Interviewer: The starting design is a 93-residue minibinder against a uracil-DNA glycosylase-like domain-containing protein from Actinomycetes.

Target: MDTALTECRACPRLVAWREQVAREKRAAFRDETYWGRPVTGFGPADAAMLLVGLAPAAHGGNRTGRMFTGDRSGDVLFASLYAIGAATQPTATRRDDGLRLLGTRVTAPVHCAPPDNKPTIDERDRCRHWLINELELLAPTVRSVLSLIHI

Starting binder: QSMTLESDDNSLHASMSDENGSFELSFRYDPDDGFPEAEVRNPDFFDPDSKLLFKLALAIFKGSFRSSGKDFDDEAVDSFFSDFKDEYRDFFQ

Computed backbone of the complex, before any changes:
């Protein structure tokens, strides 16, 4: 599932944007290689709690390749998860930084960074099947789904 | 049941609801001259997921407030979070 998702090109506007941002970059990250591809959910397959955002940020998850990782709101989120016992460390900087989530998984209905953090209704509908498949795999263990709005 | 956590620049609102009622928690601060404030509605709405939502919401607000760049009286801010945790300590057990 994750390999197929990271190769998805179903939304032309989002493909163009995520790849443009990955080429041009922000000055602070000019020397980095951006992920520039669809971003998978992050966390264990047997999570009891699922946090659902909206989409990867252009210089966050689109840069780092991990949901919520690499921006200020994500820094607060992962530090908060650590404080409540749902993460193994308070910091989140890159995919191989050692961070693991405990009993908790984070995901989004749109897996490509959208312009202005605002995917269209059609793009959300077209991407929805990835989230539905994820929910089906989590169904044996998930007890709570928490919607994150403007986080 | 329905669970949401919503943020804007100066506030955080968490809710959990079902057919029997709702638990609601709001944190906010005035960016110019205010200190953090909290409002809790239906604190006796007992659900294990309400405790988890409560804990996560408090942790997120504290982190966002501390990272706001505002220069508040540290002792007064620490007292707010301490008093809030003491008042609702059943959610922090």
């Amino acid at each position: 599932m994750d390999t197929a998702l990271t190769e998805c090109r179903a939304c032309p506007r989002l493909v163009a944007w995520r790849e443009q941002v990955a080429r041009e970059k922000r000055a602070a990250f000019r020397d980095e290689t951006y992920w520039g591809r669809p971003v998978t959910g992050f966390g264990p397959a047997d999570a009891a709690m699922l946090l659902v955002g909206l989409a990867p940020a252009a210089h966050g998850g689109n840069r780092t390749g991990r949901m919520f990782t690499g921006d200020r709101s994500g820094d607060v989120l992962f530090a908060s998860l650590y404080a409540i016992g749902a993460a193994t460390q308070p910091t989140a900087t890159r995919r191989d930084d050692g961070l693991r989530l405990l009993g908790t998984r984070v995901t989004a209905p749109v897996h490509c960074a959208p312009p202005d953090n605002k995917p269209t209704i059609d793009e959300r509908d077209r991407c929805r099947h990835w989230l539905i498949n994820e929910l089906e795999l989590l169904a044996p263990t998930v007890r709570s789904v928490l919607s994150l709005i403007h986080i | 049941q329905s669970m949401t956590l919503e943020s804007d620049d100066n506030s955080l609102h968490a809710s959990m609801s079902d057919e029997n009622g709702s638990f609601e928690l709001s944190f906010r601060y005035d960016p110019d001259d205010g200190f953090p404030e909290a409002e809790v509605r239906n604190p006796d709405f007992f659900d294990p997921d309400s405790k988890l939502l409560f804990k996560l919401a408090l942790a997120i607000f504290k982190g966002s407030f501390r990272s706001s760049g505002k220069d508040f009286d540290d002792e007064a801010v620490d007292s707010f979070f301490s008093d809030f945790k003491d008042e609702y300590r059943d959610f922090f057990q």

How does it sit?

Designer: These structures and outcomes are all computed, so they are plausible but unconfirmed by measurement. The binder's first strand pairs with a target strand, its Met3, Leu5 and Ser7 making backbone hydrogen bonds to target Ser147 and Ile149. Alongside, the binder's first helix lays Leu52, Leu53 and Leu56 over target Met49, Leu51, Ile84 and Leu146.

Interviewer: The first round changes binder Leu53 to Phe, Lys55 to Pro and Gly63 to Asp. What happens?

Designer: All sit in that helix. Leu53 rests on target Leu146, while Lys55 and Gly63 graze target Ile84 and Val76, respectively. The variant scores far below the start, with no reliable placement on the target. Proline may disrupt the helix, though any of the substitutions could contribute.

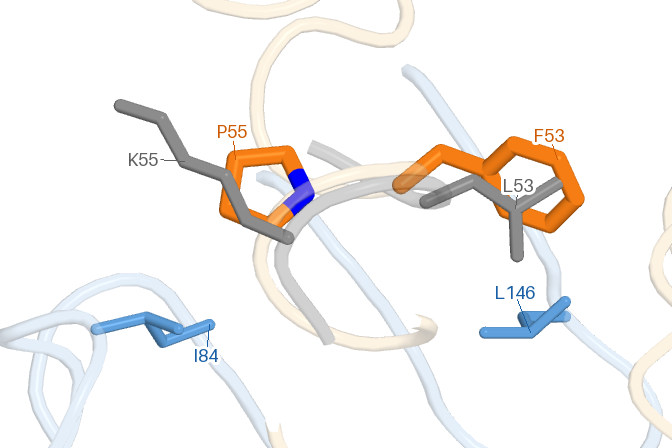
Leu53 to Phe and Lys55 to Pro near target Ile84 and Leu146, with old side chains gray, new ones orange and target residues blue. The close-ups each come from a single predicted structure, whose polar contacts are dashed; only those that persist from model to model count as bonds in the text.

Interviewer: What about Leu5 to Gln, Leu52 to Met and Ser67 to Asp?

Designer: Leu5 lies against target Leu146 and Leu148, Leu52 meets target Met49, and Ser67 has no stable partner. Predicted binding is greatly reduced. The binder shifts, its His13 now pairing with target Ser147, and Gln5 only brushes target Arg124. A polar side chain probably suits the leucine patch poorly, but its effect isn't isolated.

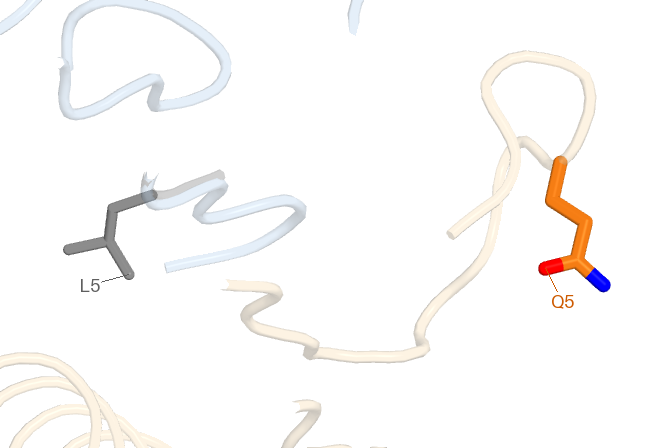
Leu5 to Gln, with the old binder superimposed on the new pose.

Interviewer: And Ser7 to Ala with Leu53 to Lys?

Designer: Ser7 pairs with target Ile149 and touches Ile151; Leu53 covers target Leu146. This is predicted to bind far worse, and no convincing arrangement emerges. I suspect the cost of putting a charge against a hydrophobic surface.

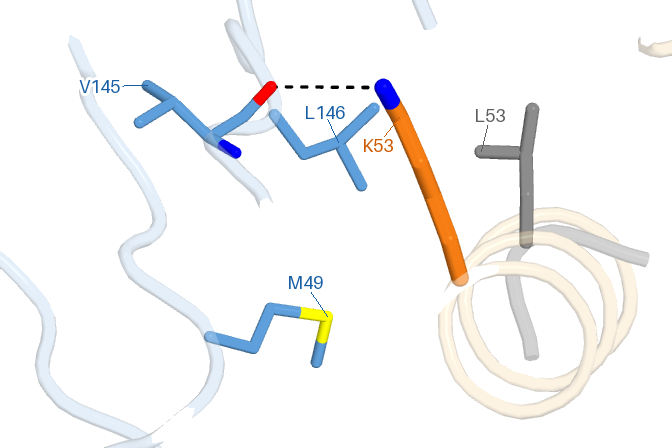
Leu53 to Lys beside target Met49, Val145 and Leu146.

Interviewer: What does Ser67 to Thr do alone?

Designer: That helix serine has no lasting contact, and predicted binding is unchanged. Threonine just reaches target Val76, apparently too lightly to matter.

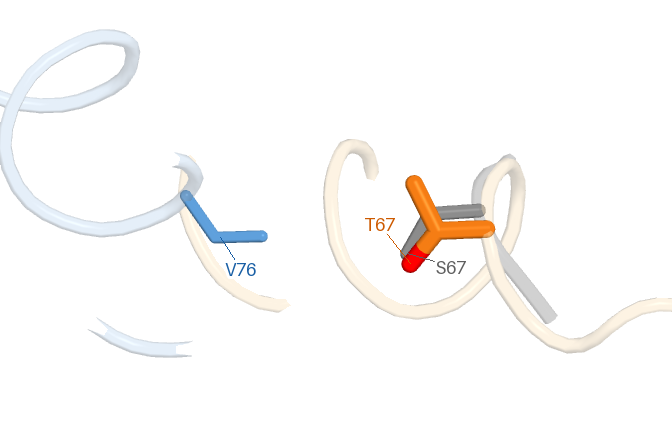
Ser67 to Thr near target Val76.

Interviewer: How about Met3 to Gly?

Designer: Met3 lies across target Ser144 and Leu146 and pairs with Ser147. The substitution is expected to reduce affinity. Gly3 keeps that pairing, both it and binder Gln1 bond to the backbone of target Val145, and binder Met16 reaches target Leu146. These gains seemingly cannot repay the lost side chain and glycine's extra flexibility. The start remains the current lead.

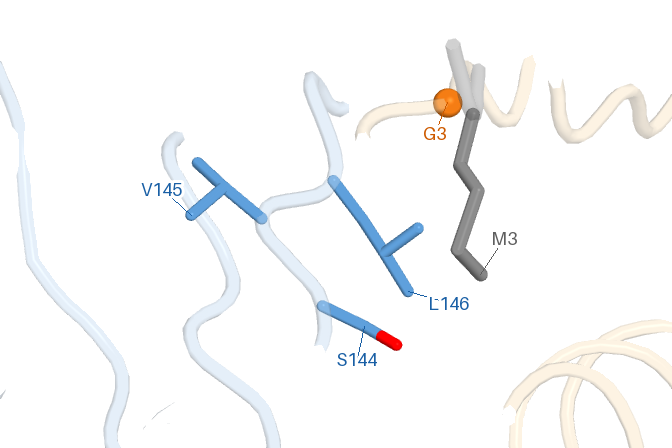
Met3 to Gly beside target Ser144, Val145 and Leu146.

Interviewer: And Gly63 to Asn?

Designer: Gly63 only skims target Val76. The variant is predicted to bind better and becomes the current lead. Asn63 hydrogen-bonds to target Ser80, and binder Ser67 gains a hydrogen bond to target Arg72. The neutral amide probably helps by giving Ser80's hydroxyl a partner that glycine cannot offer.

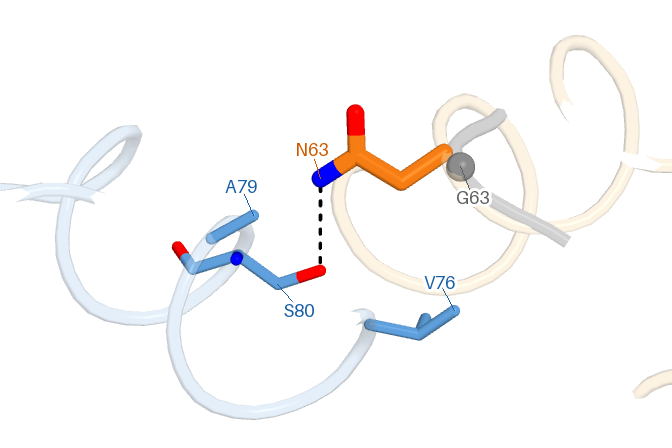
Gly63 to Asn with target Val76, Ala79 and Ser80.

Interviewer: On that background, what do Ser7 to Leu and Ile60 to Met do?

Designer: Ser7 meets target Ile149 and Ile151, while Ile60, in the helix, touches target Ser80 and bonds to it through the backbone. Predicted binding is improved, and both are kept. Those contacts survive, and Met60 also reaches target Val76 and Leu77. Its longer, flexible chain may fill that hydrophobic surface better, although Leu7 could share the credit.

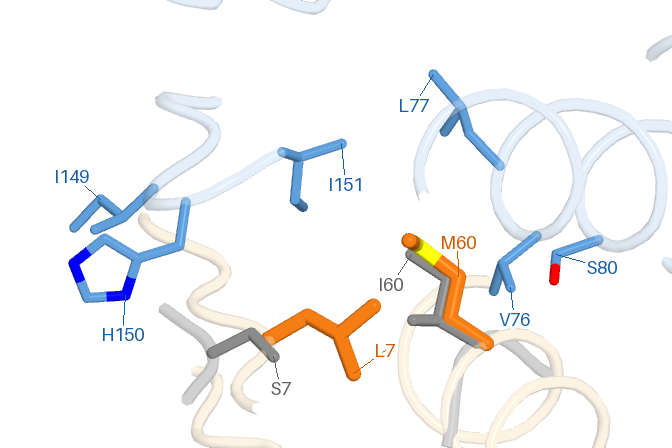
Ile60 to Met and Ser7 to Leu among target Val76, Leu77, Ser80, Ile149 and Ile151.

Interviewer: What comes of Asp49 to Asn?

Designer: In the current lead, this helix aspartate forms a salt bridge with target Arg143 and a backbone hydrogen bond to Ser144. The variant scores about level, so Asp49 stays. Asn49 hardly meets either partner, while binder Ser64 gains a backbone hydrogen bond to target Arg72. The salt bridge looks dispensable.

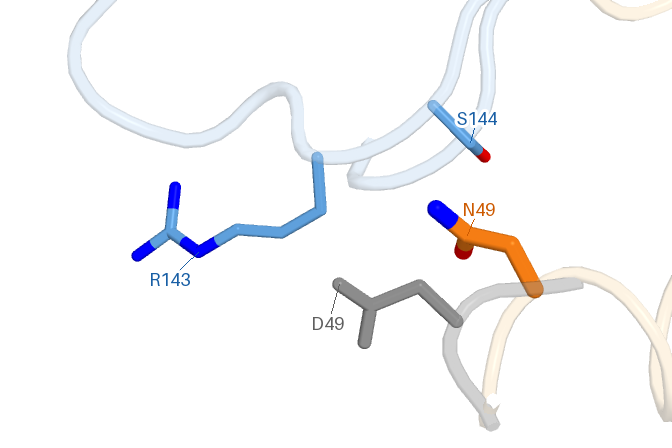
Asp49 to Asn near target Arg143 and Ser144.

Interviewer: And Met3 to Gly together with Leu5 to Ile?

Designer: Both original side chains cover target Leu146, and Leu5 also meets target Leu148. The pair is predicted to destabilize the complex and is dropped. Backbone pairing extends to target Arg143 and Val145, but neither new residue covers Leu146, and binder Met60 loses target Val76. Again, extra pairing seems a poor exchange for side-chain packing.

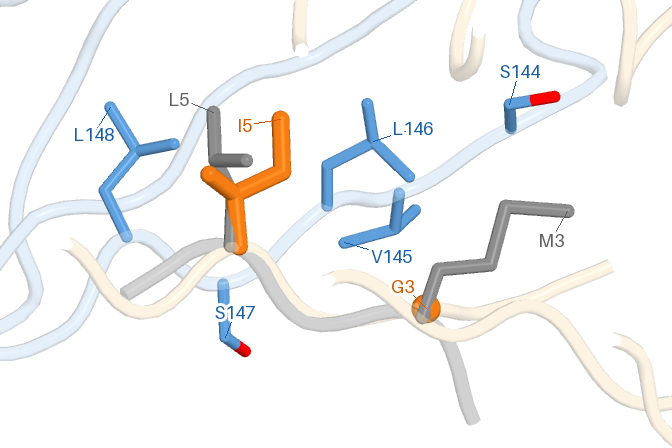
Leu5 to Ile and Met3 to Gly along target Ser144 through Leu148.

Interviewer: What about Leu5 to Ile with Gln1 to Asn and Phe23 to Ile?

Designer: Leu5 contacts those same target leucines. Gln1, at the binder's tip, and Phe23, in its third strand, have no persistent target contacts. This scores above the current lead, so all three carry forward. Ile5 keeps its backbone bonds but loses the leucine packing, and Asn1 and Ile23 gain no partners. Binder Met60 picks up target Ile151, while Asp49 loses its salt bridge. These contacts don't clearly explain the gain.

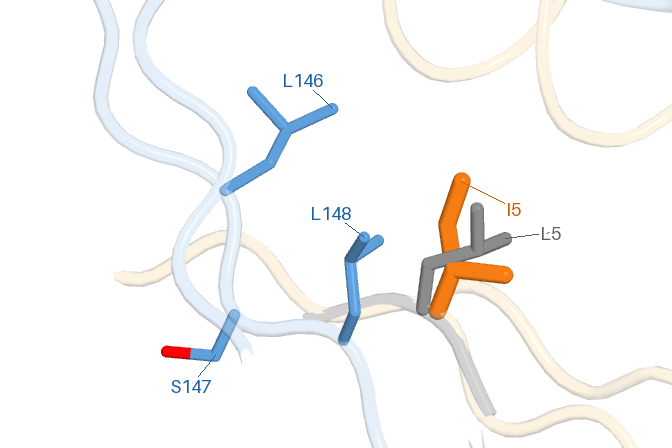
Leu5 to Ile beside target Leu146, Ser147 and Leu148.

Interviewer: How does Ser64 to His fare?

Designer: Ser64 sits in the helix against target Val76. No real change in affinity is expected, so serine stays. His64 keeps that contact and adds hydrogen bonding to target Arg72, which may merely replace bonds to water.

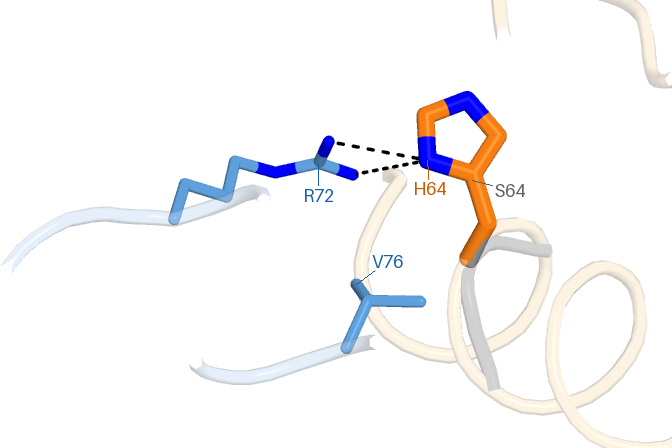
Ser64 to His near target Arg72 and Val76.

Interviewer: Suppose Ser64 to His comes with Leu52 to Met?

Designer: Ser64 touches target Val76, and Leu52 target Met49. Predicted binding is again unchanged, and neither is kept. Met52 spans target Met49 and Ile84, while His64 only contacts target Val76. Either hydrophobic side chain seems adequate at 52.

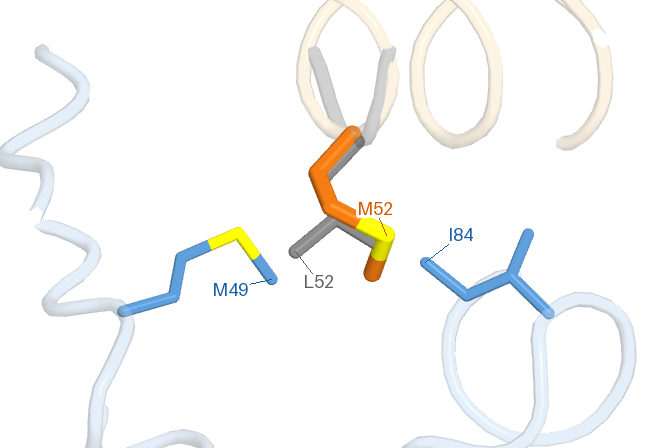
Leu52 to Met with target Met49 and Ile84.

Interviewer: And Tyr29 to Phe, Ser64 to His and Ser67 to Thr?

Designer: Tyr29 is a loop residue without a regular target partner, Ser64 leans on target Val76, and Ser67 grazes target Arg72. The variant scores alongside the current lead without replacing it. His64 and Thr67 both hydrogen-bond to Arg72, Phe29 stays unengaged, and binder Met60 loses target Ile151. Bonding to this arginine appears to offer little net benefit.

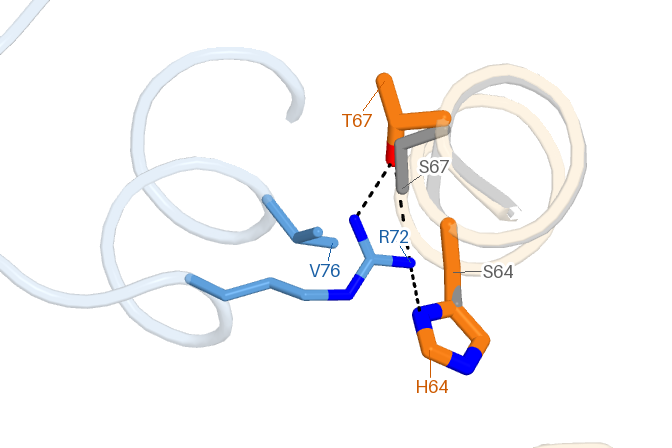
Ser64 to His and Ser67 to Thr beside target Arg72 and Val76.

Interviewer: What follows from Met3 to Gly, Lys55 to Arg and Gly69 to Asp?

Designer: Met3 covers target Ser144 and Leu146, Lys55 brushes target Ile84, and Gly69, in a loop, has no settled contact. This round is expected to reduce affinity sharply and is discarded. Gly3 makes only backbone bonds, Arg55 rests on target Ile84 and bonds to its backbone, and Asp69 skims target Arg72. Binder Thr4 and Ser64 lose their packing. Removing methionine probably contributes, but the other substitutions may deepen the loss.

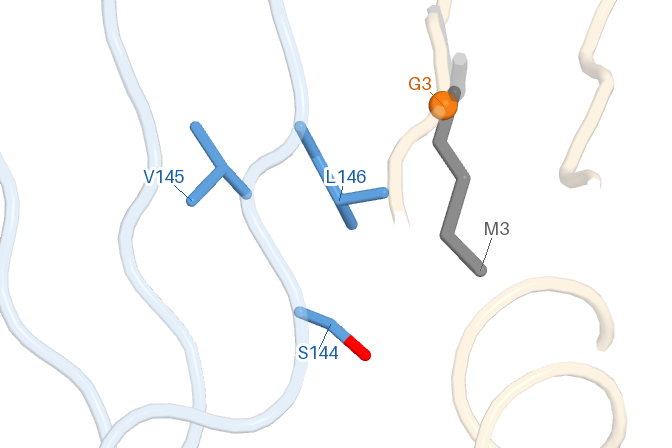
Met3 to Gly against target Ser144, Val145 and Leu146.

Interviewer: And Met3 to Leu, Thr4 to Tyr and Leu53 to Trp?

Designer: Met3 and Leu53 share target Leu146, with Met3 also on target Ser144 and Thr4 on target Ser147. The variant is predicted to bind worse. Leu3 and Trp53 still meet Leu146, and Tyr4 adds target Ile149, but Leu3 misses Ser144. Leucine's shorter reach or tryptophan's bulk could be responsible.

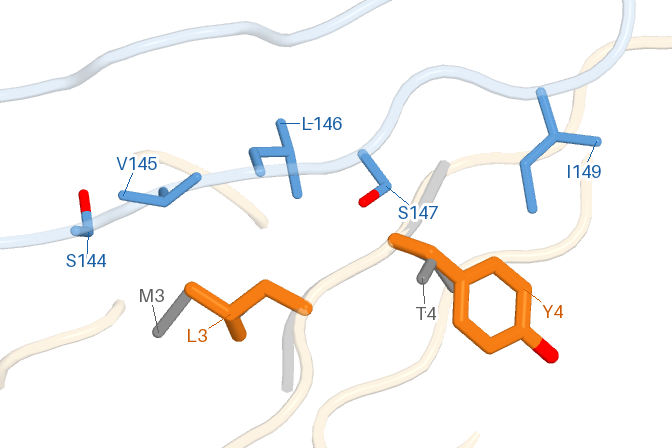
Met3 to Leu and Thr4 to Tyr along target Ser144, Leu146, Ser147 and Ile149.

Interviewer: Which design comes out best overall?

Designer: The one carrying Gln1 to Asn, Leu5 to Ile, Ser7 to Leu, Phe23 to Ile, Ile60 to Met and Gly63 to Asn. It scores far above the start, with a confidently predicted interface.

Final binder: NSMTIELDDNSLHASMSDENGSIELSFRYDPDDGFPEAEVRNPDFFDPDSKLLFKLALAMFKNSFRSSGKDFDDEAVDSFFSDFKDEYRDFFQ

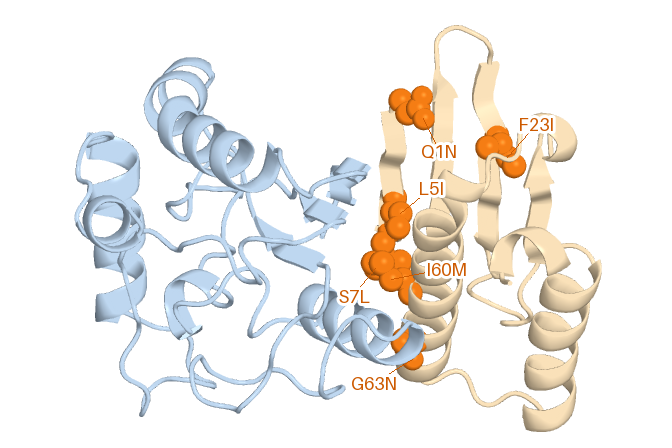
The final complex, with the target pale blue, the binder pale orange and side chains that differ from the start as orange spheres.

Interviewer: So what does this target want from a binder?

Designer: The predictions favor a paired strand backed by hydrophobic packing. Binder positions 3, 5 and 7 bond to the backbone of target Ser147 and Ile149, with methionine at 3 covering target Leu146, isoleucine or leucine at 5, and leucine at 7 against target Val76 and Ile151.

On the binder's helix, they favor leucines at 52, 53 and 56, with methionine tolerated at 52. Methionine at 60 reaches target Val76, Leu77 and Ile151, and asparagine at 63 bonds to target Ser80, the only gain traced to a single substitution. Extra polar contacts with target Arg72 or Arg143 seem to add little.

They most clearly disfavor glycine at 3. Glutamine at 5, proline within the helix, and lysine or aromatics at 53 also look worth avoiding, though each appears only alongside other substitutions.